Mutating a minibinder against a Bacillaceae IDEAL domain protein

A lone tryptophan marked one end of the binding site on the target, an IDEAL domain-containing protein from Bacillaceae. From there the site ran along a mostly helical surface, where tyrosines and aliphatic side chains lay among charged ones.

The target sequence was: MPTYDEWQVTYKETAIREIQKYFRIYQIGNVSEGVLEAGSARIAQQAERIDDHTFASLLEQISRSLAANEIQDVRNKYYELEQLPI

The starting design, a 67-residue minibinder, was: SFKKRMIEELEEMAKKLSPLQRLFLEMMVDRAKFMYENFGSIDNPEVQQDIEDQMNEVRKLLKKALH

Predicted complex (target, then binder):
Amino acid sequence: MPTYDEWQVTYKETAIREIQKYFRIYQIGNVSEGVLEAGSARIAQQAERIDDHTFASLLEQISRSLAANEIQDVRNKYYELEQLPI
Amino acid sequence: SFKKRMIEELEEMAKKLSPLQRLFLEMMVDRAKFMYENFGSIDNPEVQQDIEDQMNEVRKLLKKALH
Repeated sequence: MPTYDEWQVTYKETAIREIQKYFRIYQIGNVSEGVLEAGSARIAQQAERIDDHTFASLLEQISRSLAANEIQDVRNKYYELEQLPI
Repeated sequence: SFKKRMIEELEEMAKKLSPLQRLFLEMMVDRAKFMYENFGSIDNPEVQQDIEDQMNEVRKLLKKALH
């Protein structure tokens, strides 16, 4: 049975891939910024449950920037997300 | 639909998990459900494949956890 640390890594790896899918779907014009906001906020809440505060904070910042219509800031933060070490 | 049935299958498998497994895998099932609910009606084959890939990835993790 996987340890807590092994599950934590699995959760983050799959979450990063999922958020990359959200951004790709948004870039091709199929969804609104509101859906990206909701998805990012949902994953951020889950990240708080596993005590990864750097990951959770970045996702919350993305959600807040989407709610504020600050699209360039969202792009910068998605780039930061892609660069995070696992 | 097929995707709806897959989500229901994932939820039932998650109910069989130990508390530690449940903490992580219920969150992963919830993420797949979110994708289905919000993207499932998009008429774009690449989007539908992304949803299916996500659900299959969670299914594989659940099957490993139940063994």

The binder met the target mainly through its second and third helices. Each variant was made from the incumbent, the best design up to that point, and compared with it. Nothing was measured at the bench: all structures and outcomes were computed predictions.

1. The first mutation was F to V at position 34, in helix 2, where the phenylalanine lay against target Y22, A38, G39 and R42. As modeled, it appeared to impair binding, and the starting design remained the incumbent. The variant could not be placed reliably on the target. A short, branched valine probably could not cover the surface left open by the small A38 and G39.

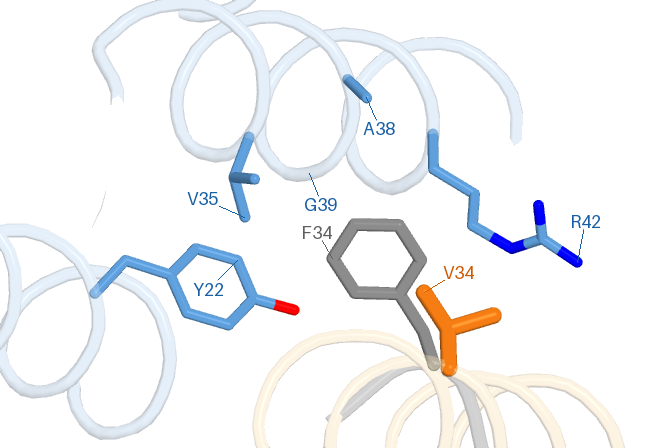
F to V at position 34, overlaid on the incumbent's pose, with the old side chain gray, the new one orange and target Y22, A38, G39 and R42 blue. Throughout, dashed lines are the polar contacts of just the one model drawn; the discussion ignores those that don't recur across predictions.

2. The same ring was replaced again, by F to K at position 34. This change decreased the predicted affinity and was dropped. Again no dependable complex emerged. Lysine had more reach than valine, so the two results suggested that this patch needed nonpolar bulk, and a positive charge beside target R42 may have added a penalty.

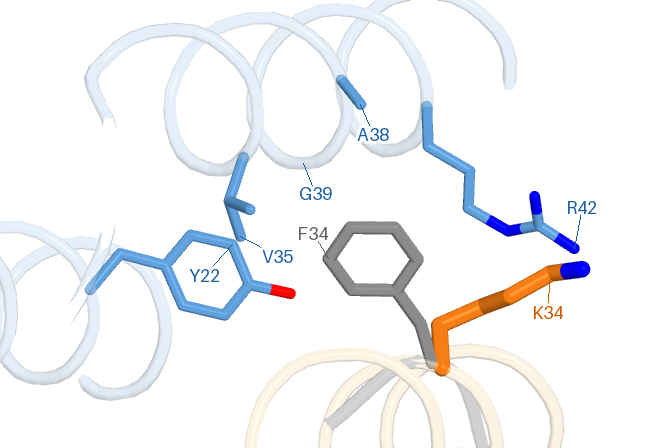
F to K at position 34, overlaid on the incumbent's pose, with target Y22, A38, G39 and R42.

3. Farther along helix 2 came F to I at position 39, whose ring touched target Y22, I25, V31 and V35. The modeling suggested looser binding, and the incumbent stayed. The new contacts were too uncertain to read. Because isoleucine is also hydrophobic, the size or flat shape of the ring probably mattered.

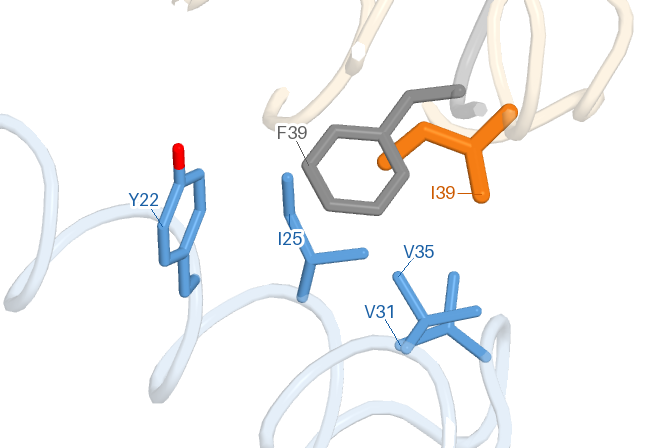
F to I at position 39, overlaid on the incumbent's pose, with target Y22, I25, V31 and V35.

4. This variant combined M to L at position 35 with D to Q at position 50. The methionine, in helix 2, touched target E18, K21 and Y22; the aspartate, in helix 3, touched target K21 and formed a salt bridge with R24. The variant was expected to bind less avidly and was set aside. Its placement was uncertain, and neither mutation could be blamed alone.

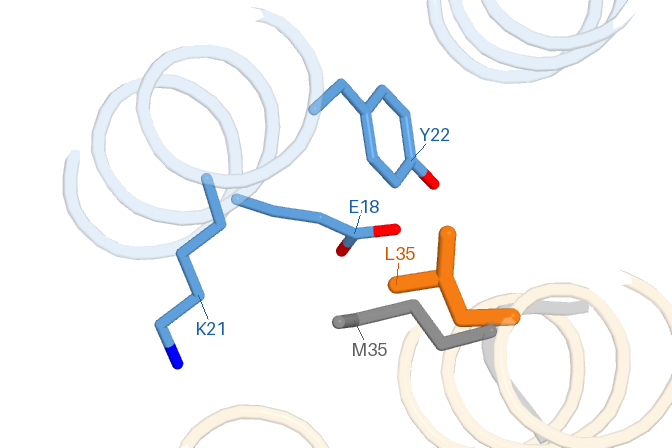
M to L at position 35, overlaid on the incumbent's pose, with target E18, K21 and Y22.

5. Next was D to E at position 53, a helix 3 residue that only grazed target K21. Predicted affinity was similar to that of the incumbent, which was retained. The longer glutamate reached K21 to form a salt bridge, but such pairs often gain little when water competes for both charges.

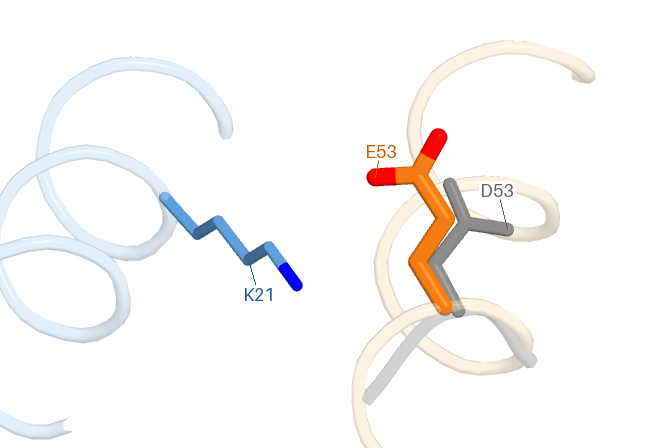
D to E at position 53, with target K21.

6. F to Y at position 24 came with Q to N at position 54. The helix 2 phenylalanine sat among target Y4, W7, Q8, Y11 and I50, and the helix 3 glutamine hydrogen-bonded to target E18 and K21. Computationally, this binder bound comparably to the incumbent, and neither mutation was kept. The tyrosine lost Y4, the asparagine preserved the hydrogen bonds, and binder L17 and Q21 picked up target W7. Gains and losses may have canceled.

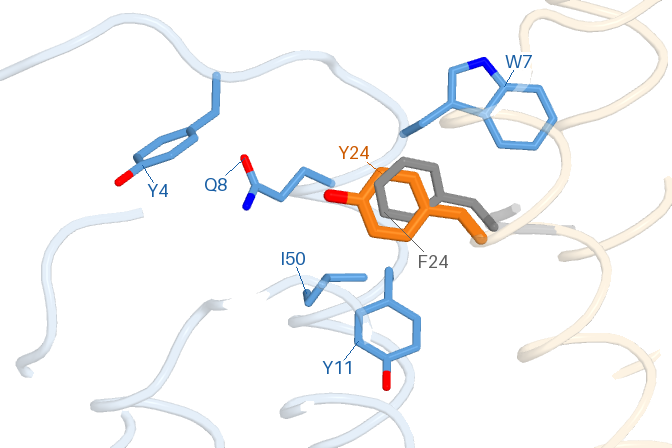
F to Y at position 24, with target Y4, W7, Q8, Y11 and I50.

7. Q to E at position 21 changed a helix 2 residue that touched target M1. In the model it appeared to enhance binding, and the variant became the incumbent. The glutamate kept M1 and added target W7, which binder L20 now also touched. Closer packing around the tryptophan was a plausible reason, since no new salt bridge appeared.

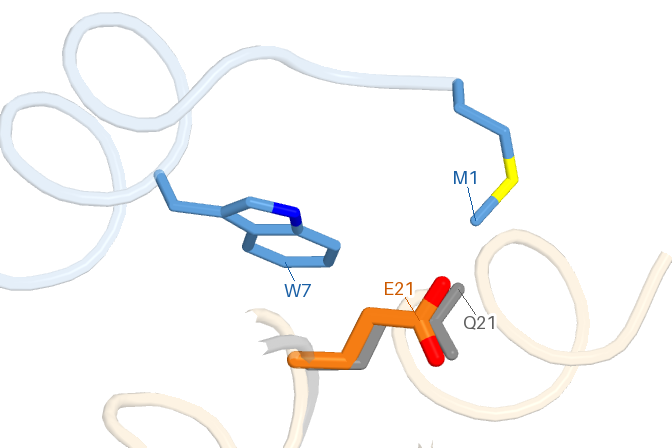
Q to E at position 21, with target M1 and W7.

8. L to E at position 20 altered the neighboring residue, which rested on target Y4 and W7. The change lowered the computed affinity and was discarded. No trustworthy arrangement was found for the variant. Placing a carboxylate against these aromatic rings would probably have cost it water without providing a charged partner.

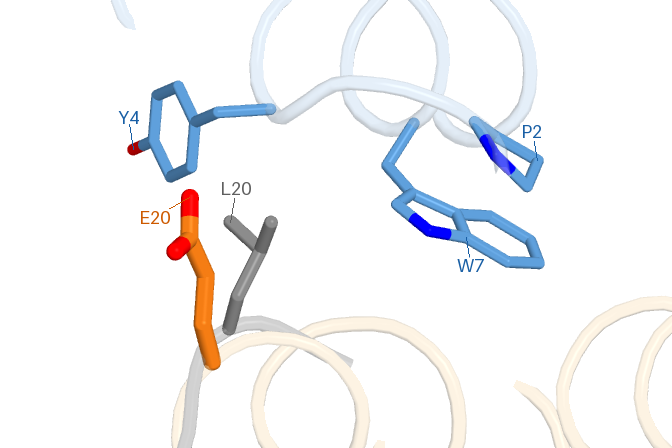
L to E at position 20, with target P2, Y4 and W7.

9. Helix 2 then received M to R at position 27 and F to S at position 39. In the starting complex, the methionine had touched target Y11, Q46 and R49, and the phenylalanine the patch around target Y22 and I25. The modeling pointed to far looser binding, so the incumbent stood. The binder's placement was unresolved. Serine removed a ring that isoleucine had already failed to replace, and arginine may have been repelled by R49, but their effects could not be separated.

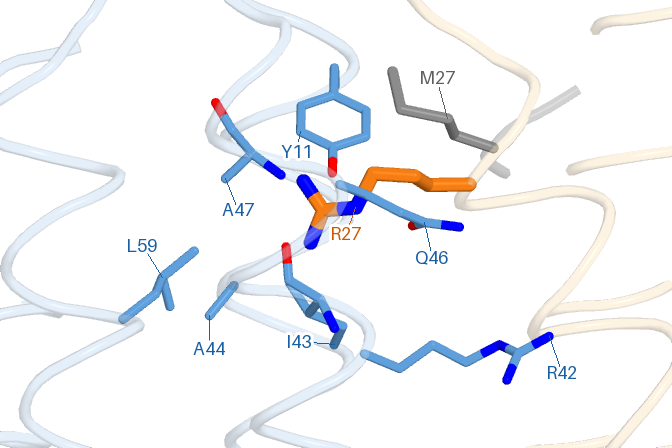
M to R at position 27, overlaid on the incumbent's pose, with target Y11, R42, I43 and Q46.

10. E to R at position 57 reversed a helix 3 charge that formed a salt bridge with target R17. This variant was predicted to bind less avidly and was not kept. Two positive side chains now lay close together, and repulsion in place of attraction was the likely cause. Binder E21 also lost target W7, and binder L61 lost target T10.

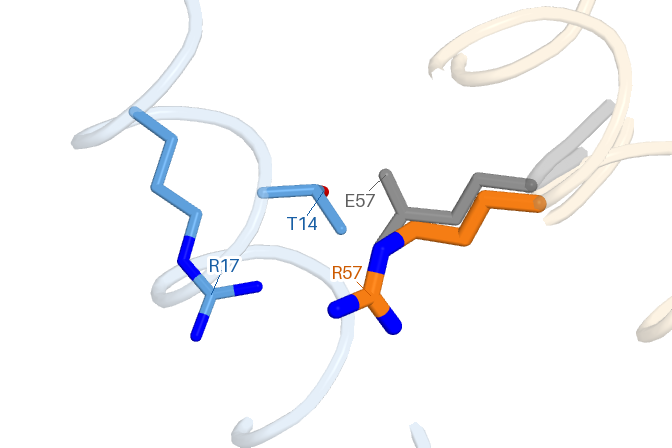
E to R at position 57, with target T14 and R17.

11. Q to Y at position 54 replaced a glutamine that, in this incumbent, hydrogen-bonded to target E18. Modeled affinity was lower, and the incumbent stayed. The tyrosine only brushed E18, while binder M28 shifted from target Y11 to T14. The bulky ring seemed unable to make the polar contact that asparagine had preserved.

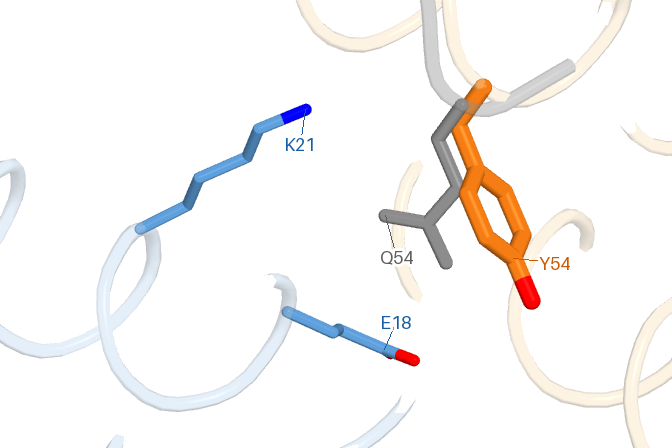
Q to Y at position 54, with target E18 and K21.

12. D to N at position 30 was paired with M to S at position 35, both in helix 2. The aspartate formed a salt bridge with target R42 and a hydrogen bond with Q46, and the methionine lay on target Y22. Computationally, the variant bound far less favorably and was dropped. It gave no reliable contacts to inspect. Losing the charge opposite R42, the packing on Y22, or both could have been responsible.

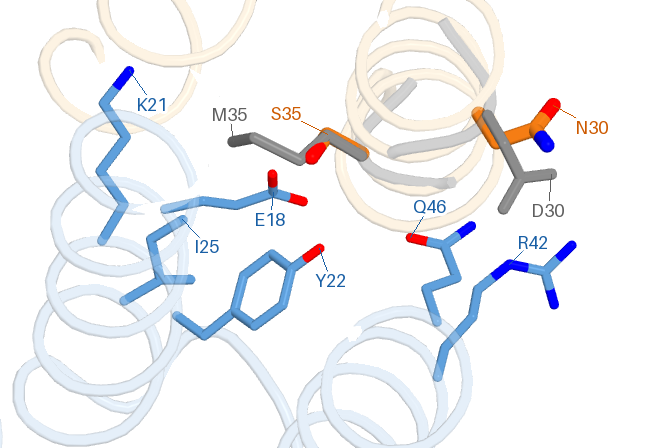
M to S at position 35 and D to N at position 30, overlaid on the incumbent's pose, with target E18, K21, Y22, R42 and Q46.

13. R to M at position 31 lay in the middle of helix 2. The arginine touched target Y11, T14, A15, E18 and I43, with a hydrogen bond to T14 and a salt bridge to E18. As modeled, the mutation appeared to enhance binding greatly, giving a new incumbent. Methionine touched the same residues without either polar bond; binder M28 gained target T14, while binder E21 lost target M1 and binder M35 lost target Y22. This largely nonpolar pocket had probably made the arginine's charge more costly to bury than its bonds repaid.

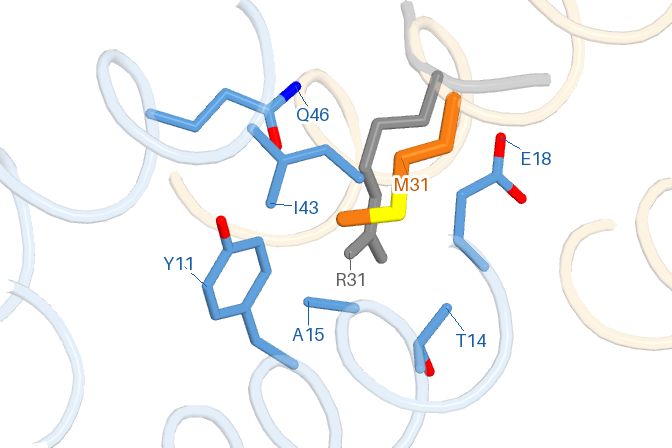
R to M at position 31, with target Y11, T14, A15, E18 and I43.

14. M to G at position 31 then removed the side chain from that pocket. The change sharply decreased predicted affinity, and methionine was retained. Glycine made only glancing contact with target E18, Y22 and R42. Removing the charge was evidently not enough: the pocket seemed to need filling, and glycine may also have destabilized the helix.

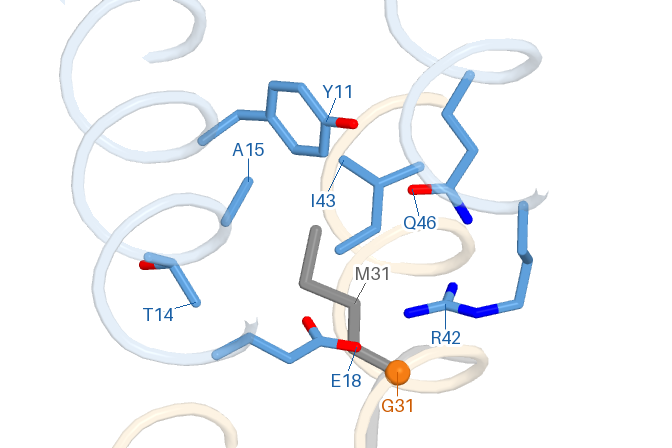
M to G at position 31, with target Y11, T14, A15, E18, R42 and I43.

15. D to M at position 50 replaced the aspartate that touched target K21 and paired with R24. The modeled complex suggested essentially unchanged binding, so the incumbent remained. Methionine lay against target K21, R24 and I25, and binder E46 took over the salt bridge with R24, which may have offset the loss.

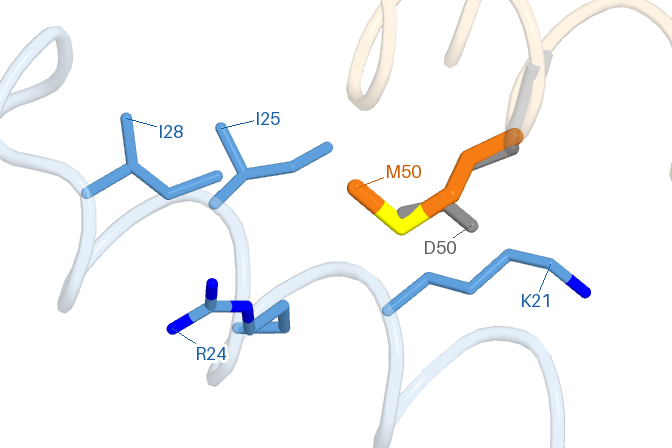
D to M at position 50, with target K21, R24, I25 and I28.

16. E to I at position 21 exchanged the glutamate resting on target W7. The variant was expected to bind about as well as the incumbent and was not adopted. Isoleucine also touched W7, while binder L20 and M28 lost that ring and binder L61 gained it. A negative charge therefore seemed unnecessary at this position.

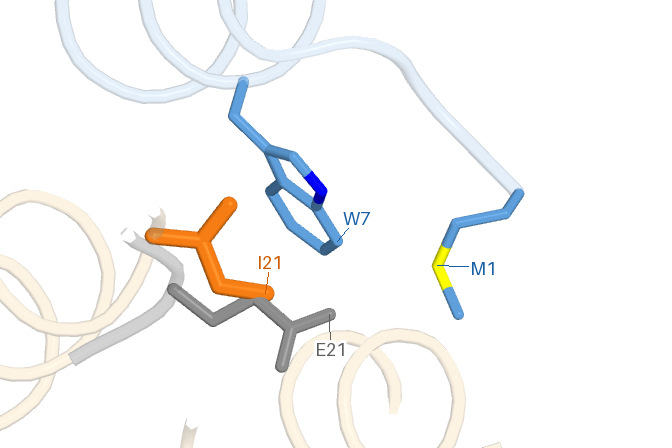
E to I at position 21, with target M1 and W7.

17. L to F at position 20 came with M to L at position 27. The original leucine touched target Y4 and W7; the methionine touched target Y11 and Q46, with a backbone hydrogen bond to Q46. Predicted affinity was lower, and both mutations were dropped. F20 kept only Y4, whereas L27 kept the methionine's contacts. The lost W7 contact was a possible cause, though neither mutation was tested alone.

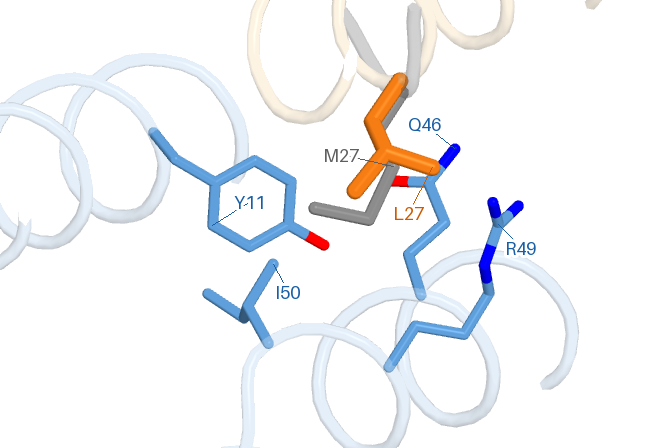
M to L at position 27, with target Y11, Q46, R49 and I50.

18. L to R at position 25 changed another helix 2 residue lying on target W7. By computation, this binder bound much less favorably, and the incumbent stood. Arginine still touched W7, although binder L20 no longer did. The contacts did not explain so large a drop; a charge in this nonpolar cluster may have been costly.

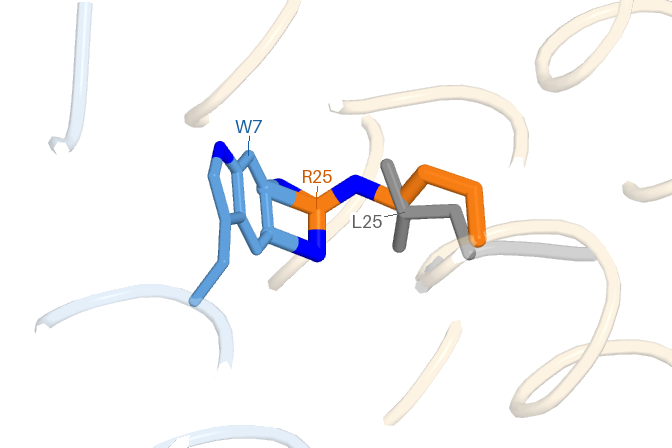
L to R at position 25, with target W7.

19. M to D at position 35 was combined with Q to K at position 54. The methionine lay against target E18 and K21, and the glutamine hydrogen-bonded to both. In the model the pair appeared to enhance binding, and the variant became the incumbent. Binder D35 formed a salt bridge with target K21, and binder K54 formed one with target E18. D35 also sat near the like charge of E18, which the lysine may have offset. Charge complementarity was the likely reason, with the credit belonging to the pair.

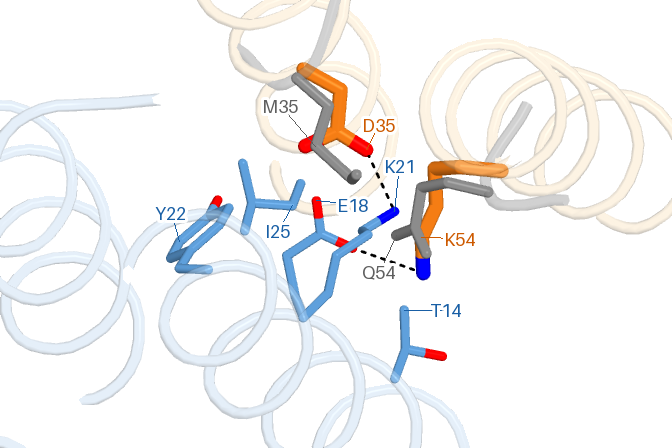
M to D at position 35 and Q to K at position 54, with target E18, K21 and Y22.

That variant was the best design overall and was predicted to bind far better than the start, with a confidently modeled interface. It carried Q to E at position 21, R to M at position 31, M to D at position 35 and Q to K at position 54.

Its sequence was: SFKKRMIEELEEMAKKLSPLERLFLEMMVDMAKFDYENFGSIDNPEVQQDIEDKMNEVRKLLKKALH

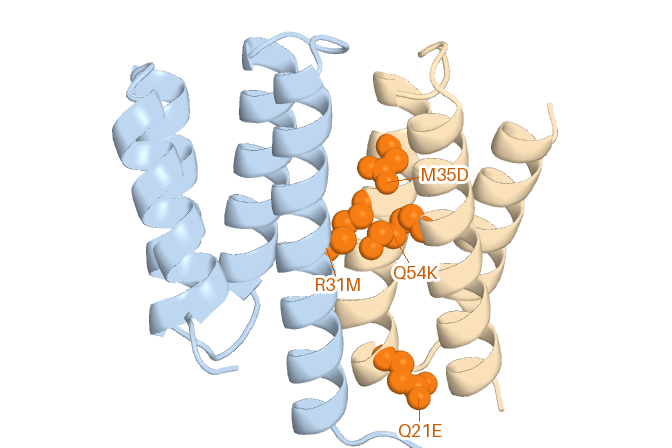
The whole final complex, with the target pale blue, the binder pale orange and the side chains that differed from the start as orange spheres.

For this target, the predictions favored a binder with a nonpolar face along helix 2. Methionine at position 31 filled the pocket by target Y11, T14 and A15, and phenylalanines at positions 34 and 39 covered the surface around target Y22. Near target Y4 and W7, they favored leucines at positions 20 and 25 beside an aromatic residue at 24, with either glutamate or isoleucine at 21.

Around that face, the favored design matched the target's charges: binder D30 with target R42, binder E57 with target R17, and binder D35 and K54, introduced together, with target K21 and E18. Positions 50 and 53 each tolerated a single mutation without gain. The predictions argued against replacing the rings at 34 or 39, leaving arginine or glycine at 31, putting a charge at 20 or 25, placing tyrosine at 54, or facing target R17 with another positive side chain.